User: How can a small helical binder cover a surface where greasy side chains lie among arginines and acids? My target is the HTH-type transcriptional regulator PksA from Streptosporangiales.

Target: MPKIVNHRERREEVVEAARRVILRDGIEAATTRAIAREAGYSNGVLTHYFADKDDIMLSALRSSHRRIVERLRAKLSGRAGLAALRELLLDNLPLDDERVQESGLEVGFWSRSLTSPDLLAAQRAEAGQLRYLVRSLLGAAADTGEITTAEDLDDVTERLLALVDGLSLHHLLYPDRAGAGRLERLLHAELDRLRDPAAPADATATAGSTGTPATAGSTGTPGTGDGRAPRDAPQDNNA

Starting minibinder: KMSPEAQALFFDLLLAAWLFVLQLGDMIEEAKDSGKASPESEEELREIWRDLYRKIRRFKEVIKKEKK

Folding the sequences together gives this model.
């Protein structure tokens, strides 16, 4: 039956095949030939739909982000402030098989983006959306008194995104050390510190002196500056 | 200062805008690859746009009612 599918459906099948190859064999193994074989198409079919591997990967990233955004809309429905922020950041952690797959695709994309201007531009645009959302939720939480930090909320945004990226990367590389429970504890500790600058003794002592250090990394939300939240109002559709 | 209702609408608005950007990106790449975006892709963009527009209108209504 796939012989009569429209162009969009065929592109989606290839995108899903690319995800499987990247997750199973790594990004370097995700050649157009490998992806075509995985999808059940000839290599010639792929080259009619996609200019190159970067085009396929960009489509895979967008498909993954669409799923994530749709899932977030359900989770954040009717929520605001710190509770919404906590749900958003938890959803960005690889806490189940689906989110592990999403994180794996993101990490593969990070590596490729460093040498592909088109992929980097797309990554920056996607990261900007997430960055603006996180910054907006922090602002809402501060407005209602749910967080009391004296820190610049732009800096808090960068720190939270970097933490999630680092935790996700560490889970993929070191799942025994960076297990789901530890990821949750470390994220909650960072958020709890924002609620009380004097910090509950458990959160400050554990996270700052003996816990897993926050490390740089990227999970579809690299700390690109162009993702800054418009403090006045979005200038155009992209904002 | 926005109420929790206004904040929730604003966050849903931002997510809808994100879907619009994602769909537009896919359509641009489809057109570059095939010469034209498919009718299905165009209809999806219109649906996402209608949803985004409704959210913008709803958000403006709520903000107007809360403004003193």

Advisor: It has to bury the nonpolar groups while leaving the charges a partner or access to water. All structures and outcomes here are model predictions, not measurements. The binder's first helix lies along the site, with F11, L15 and W18 against nonpolar target residues such as V69 and L133, while D12 and D26 pair with target arginines. Its second helix adds polar contacts.

User: Taking that as the template, what does L15W+W18H do?

Advisor: This variant ranks far lower. In the template, L15 rests against target V69, L72, R73 and L133, while W18 covers target V69, Q129 and L130 and hydrogen-bonds to E126. The variant has no reliable pose, so crowding at 15 and lost burial at 18 are only possible explanations.

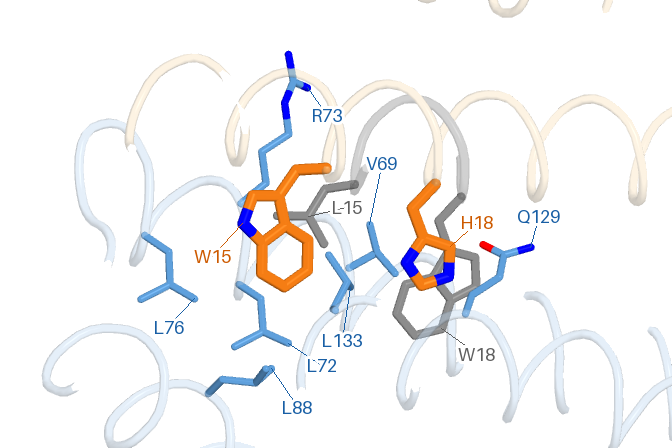
L15W+W18H near target V69, L72 and L133, with old side chains gray, new ones orange and target residues blue. Each close-up shows one of several predicted models, with close polar atoms joined by dashes; the description keeps to bonds found in a majority of the models.

User: What about A8P+E30F?

Advisor: The pair is predicted to be harmful. P8 adds target R79 to its G78 contact, and F30 newly reaches target Y49, but binder Q23 and D26 lose bonds to target R66 and R62, respectively. Proline may disturb the first helix, though its effect is not isolated.

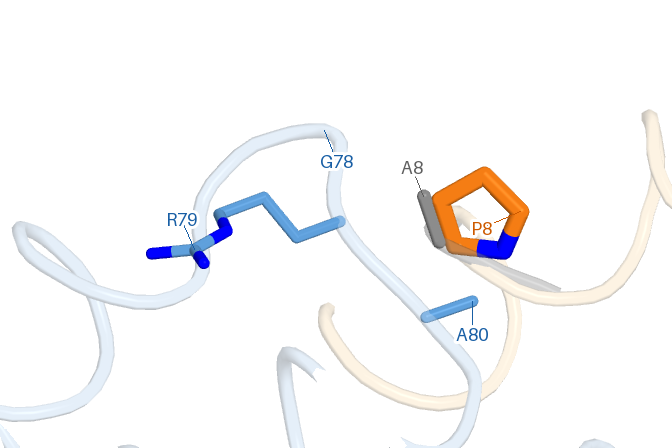
A8P beside target G78, R79 and A80.

User: And W18Y+G25K?

Advisor: It ranks lower. Y18 hydrogen-bonds to target H65 and E126 but gives up L130. K25 forms a salt bridge with target E126, yet puts positive charge beside R62, which the glycine backbone binds in the template. Reduced burial and repulsion may outweigh the new bonds.

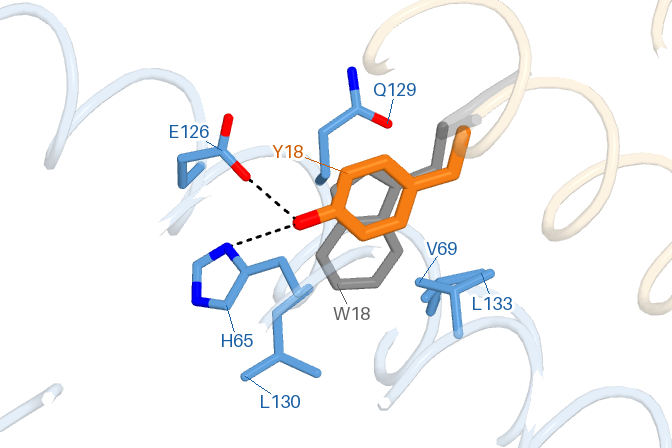
W18Y among target H65, V69, E126 and L130.

User: How does V21A+L22T fare?

Advisor: It ranks below the template. V21 only grazes target Q129, a contact alanine loses, whereas L22 nestles among target R62, H65, R66 and E126. Threonine hydrogen-bonds to E126 but leaves H65, and may be too short to fill that space.

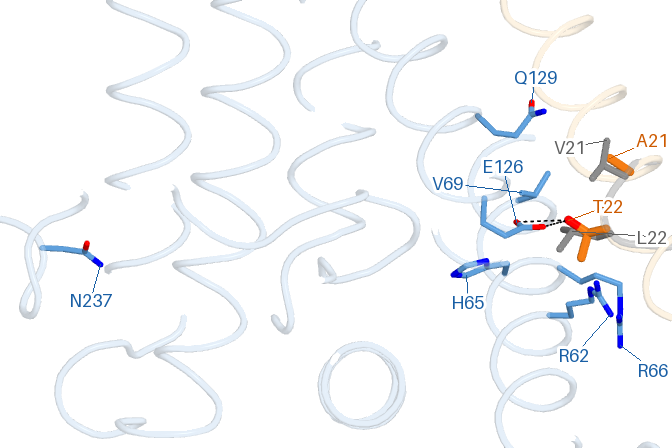
V21A+L22T near target R62, H65, R66 and E126.

User: What happens with E40R+K55R, on the second helix?

Advisor: These mutations are predicted to be harmless, with no gain, so the template stays. R40 loses a faint contact with target R8, and R55 remains a positive charge near target R73, leaving that chemistry much the same.

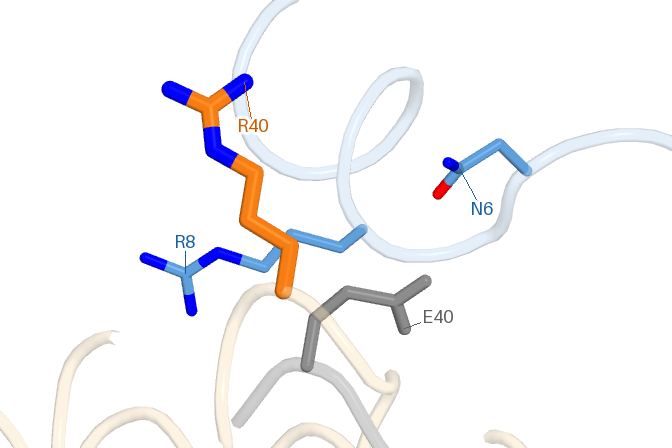
E40R near target N6 and R8.

User: And F10V+L14E+S34K?

Advisor: The combination ranks lower. V10 lets go of target Y132, while E14 sets a carboxylate against target Y132 and L133, where leucine sat. Desolvating that charge may cost more than is recovered by its hydrogen bond to target S136 or by K34 reaching target H48 and Y49.

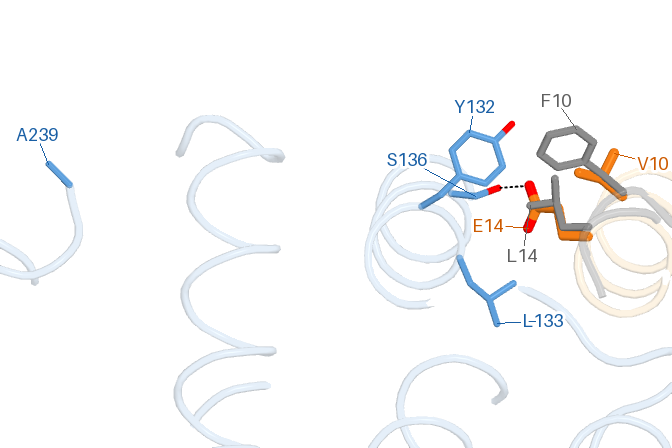
F10V+L14E beside target Y132, L133 and S136.

User: What does A8Y+K55D do?

Advisor: The ranking hardly moves. Y8 spreads from target G78 to S77 and R79, and binder D55 turns a like-charge encounter with target R73 into a salt bridge. The contacts do not explain why this brings no gain.

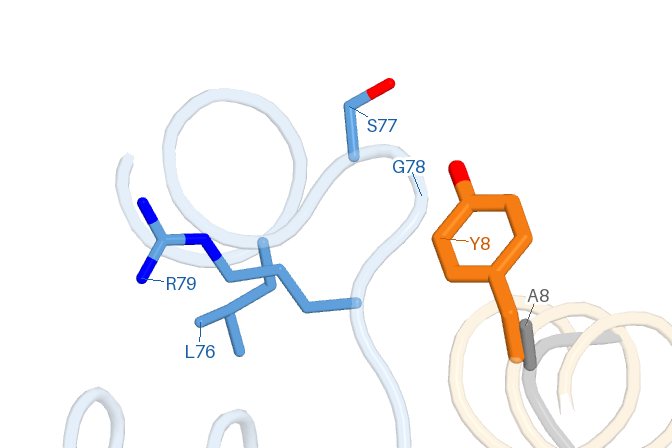
A8Y against target S77, G78 and R79.

User: How about F11T+W18L+Q23D?

Advisor: Together they are predicted to be harmful. T11 keeps target L137 but loses A80, L133 and S136, and L18 loses target L130 and the E126 hydrogen bond. D23 replaces a hydrogen bond to target R66 with a salt bridge, apparently too little to offset the missing rings.

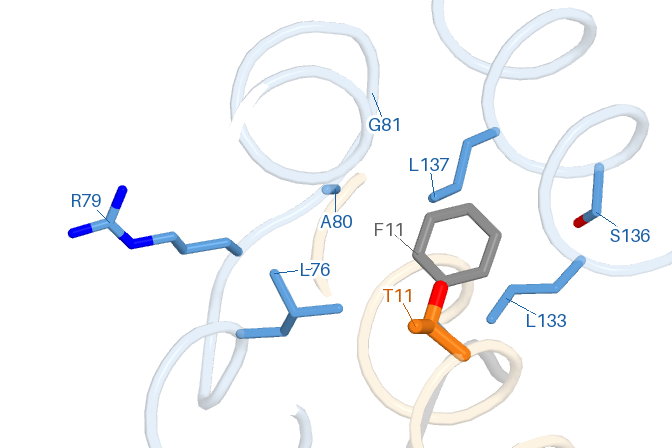
F11T among target A80, L133, S136 and L137.

User: And P4H+D33S?

Advisor: This variant ranks higher and becomes the template. Where proline only brushes target A80, H4 lies against R79 and A80 and hydrogen-bonds to the G78 backbone. S33 removes a negative charge near target D55, bonds to the target's Y49 backbone and touches F50. Either end of the helix could supply the benefit.

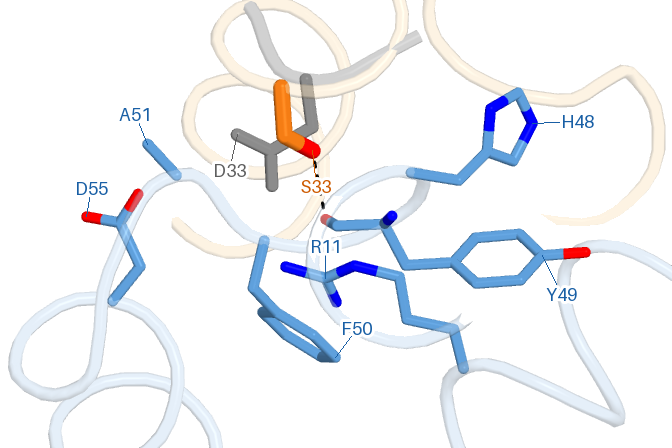
D33S near target Y49, F50 and D55.

User: What comes of A16S+Q23M?

Advisor: It ranks about level and is not kept. S16 gains a hydrogen bond to target R73 as binder D12 loses its salt bridge there, and M23 trades a hydrogen bond to target R66 for packing. The exchanges seem to cancel.

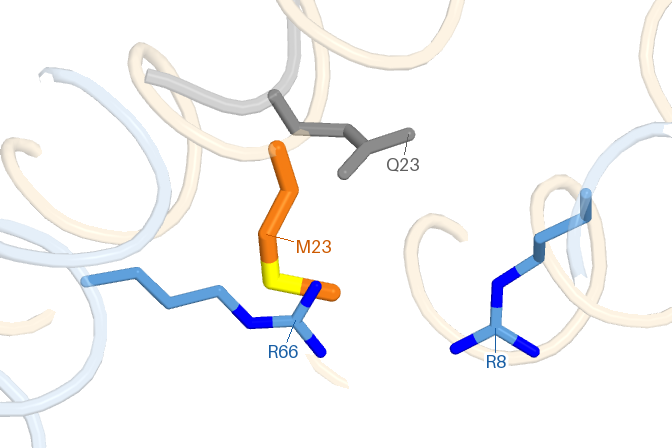
Q23M near target R8 and R66.

User: What about L14I+A16L+V21F?

Advisor: The set is predicted to be helpful, and all three join the template. I14 keeps target Y132 and L133, L16 leans on target R73, which alanine scarcely reaches, and F21 just skims target Q129. Binder F11 and L22 also gain packing. Added nonpolar burial is a plausible cause, but no single mutation can be credited.

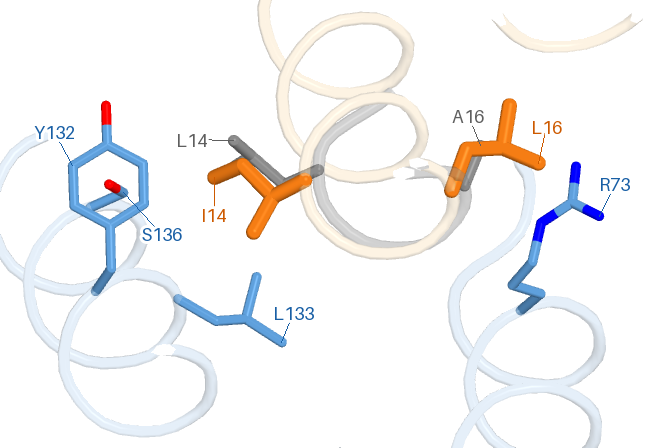
L14I+A16L with target R73, Y132 and L133.

User: And E30D+S33T?

Advisor: The rank is essentially unchanged, so the template stands. D30 adds a salt bridge to target R11 and a hydrogen bond to H7. T33 still touches target Y49 and F50 but loses serine's bond to the Y49 backbone, perhaps offsetting the gain.

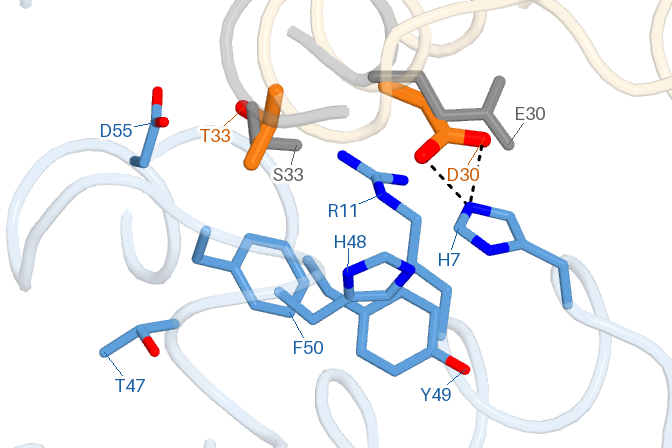
E30D+S33T near target H7, R11, Y49 and F50.

User: How does E29Q+S34M do?

Advisor: It ranks higher, and both mutations carry forward. E29 holds a negative charge near target D55, whereas neutral glutamine, both a donor and an acceptor, hydrogen-bonds to target D55, S59 and R62. M34 settles against target H7, R11 and Y49, where serine merely grazes H48. Relieved repulsion and extra packing may both contribute.

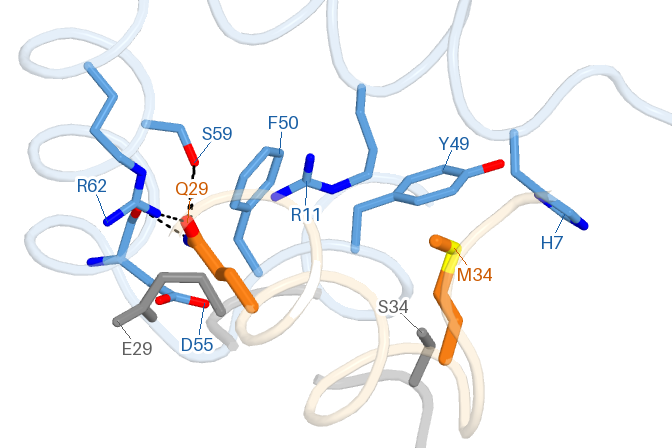
E29Q+S34M among target H7, R11, Y49, D55, S59 and R62.

User: What does I14V+E44A do?

Advisor: It is predicted to be harmless, though it is not adopted. Valine still covers target Y132 and L133. A44 gives up salt bridges to target R8 and R66 but also removes a like charge near E70, suggesting that this second-helix glutamate is dispensable.

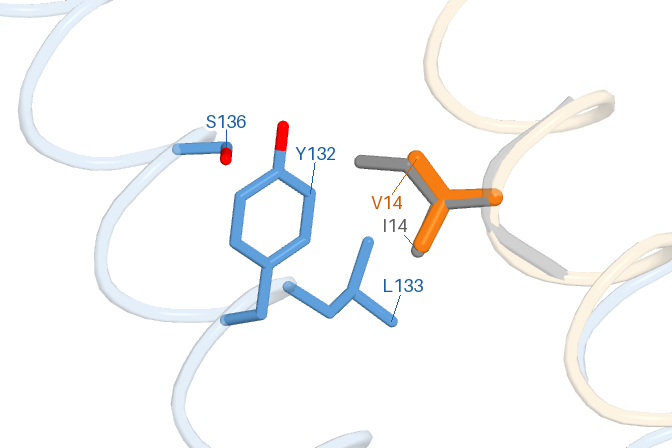
I14V beside target Y132, L133 and S136.

User: And W18N+Q29E?

Advisor: This one ranks far lower. N18 retains target V69 and Q129 but loses L130 and E126. E29 forfeits glutamine's hydrogen bonds and again confronts target D55 with an acid. Weakening two separate patches at once probably accounts for the size of the drop.

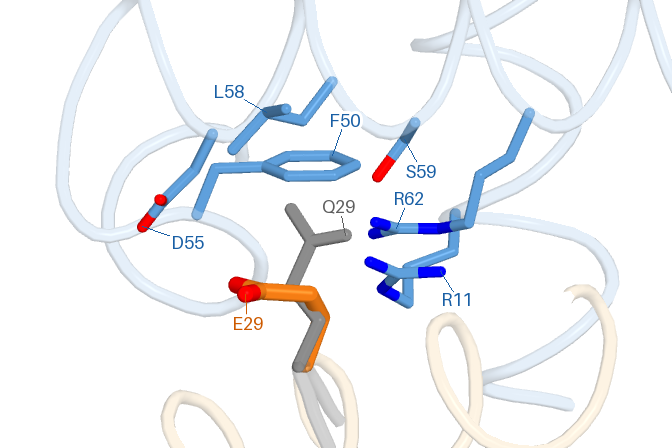
Q29E near target D55, S59 and R62.

User: What happens with F11V+L16A+D26E?

Advisor: It ties roughly with the template, which stays. V11 touches only target L76 in place of phenylalanine's broad patch, and A16 largely withdraws from target R73. E26 swaps salt bridges with target R62 and R66 for one with R11 and a hydrogen bond to S59. Binder F10 gains packing against target Y132, but the contacts do not fully explain this tolerance.

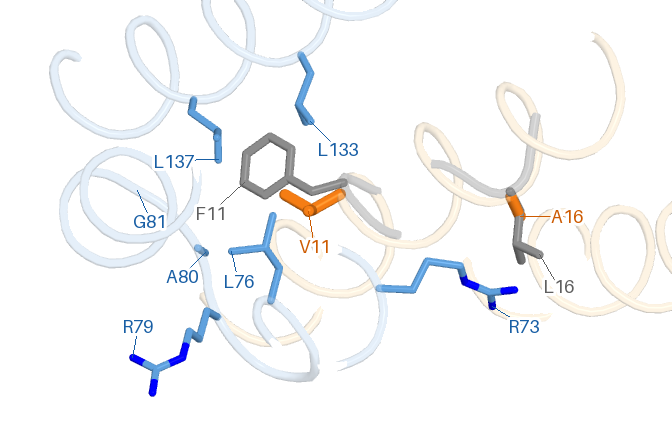
F11V+L16A near target R73, L76, A80 and L133.

User: How about H4W+L19R+Q29W?

Advisor: These are predicted to be harmful together. W4 keeps the bond to the target's G78 backbone but loses R79. R19 pairs with target E70, yet leaves V69 and brings positive charge near R66. W29 adds packing and still bonds to target D55, but not to S59 or R62. Repulsion and lost hydrogen bonds are both plausible causes.

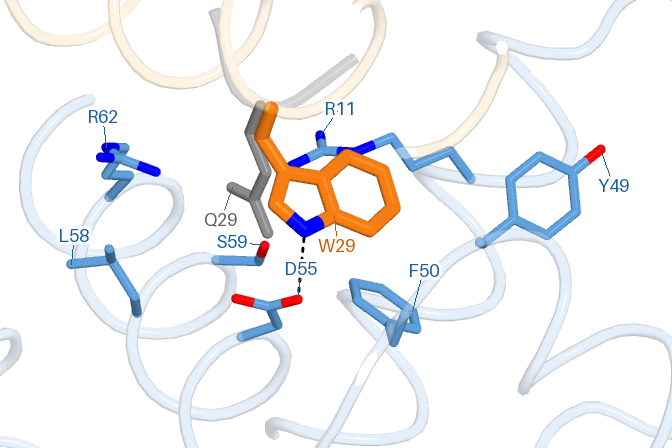
Q29W among target R11, Y49, F50 and D55.

User: Which design comes out best overall?

Advisor: The one carrying P4H+L14I+A16L+V21F+E29Q+D33S+S34M. It ranks far higher than the start, and its interface is confidently predicted.

Final design: KMSHEAQALFFDLILLAWLFFLQLGDMIQEAKSMGKASPESEEELREIWRDLYRKIRRFKEVIKKEKK

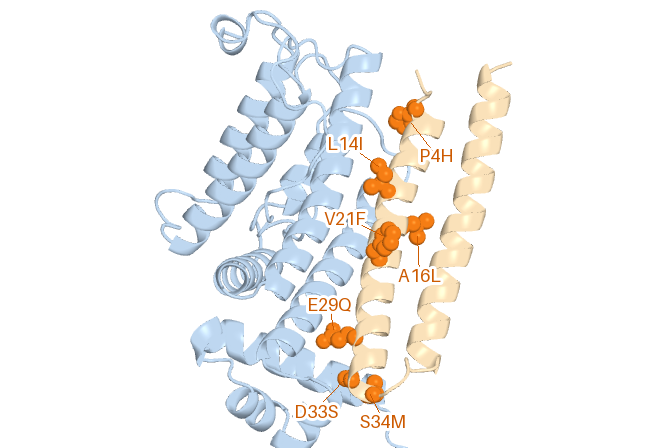
The final complex, with the target pale blue, the binder pale orange and side chains that differ from the start as orange spheres.

User: So what does this target want from a binder?

Advisor: The predictions favor an interface carried by the first helix, with a nonpolar center of L15, W18, L19 and L22. Tryptophan at 18 combines broad packing with a hydrogen bond to target E126, and every variant replacing it ranks lower, though always alongside other mutations. Position 14 accepts leucine, isoleucine or valine, while F11 and L16 add packing but can shrink in at least one combination.

Toward the ends, the predictions favor H4 and a small neutral residue at 33 against the target's loops, glutamine at 29 beside target D55, and methionine at 34. Acids at 12, 26 and 30 complement target arginines, but the charge changes tried on the second helix bring no evident gain. The patterns to avoid, inferred from combined mutations, are proline at 8, an acid at 14 or facing target D55, positive charges beside target R62 or R66, and smaller side chains at 18 and 22.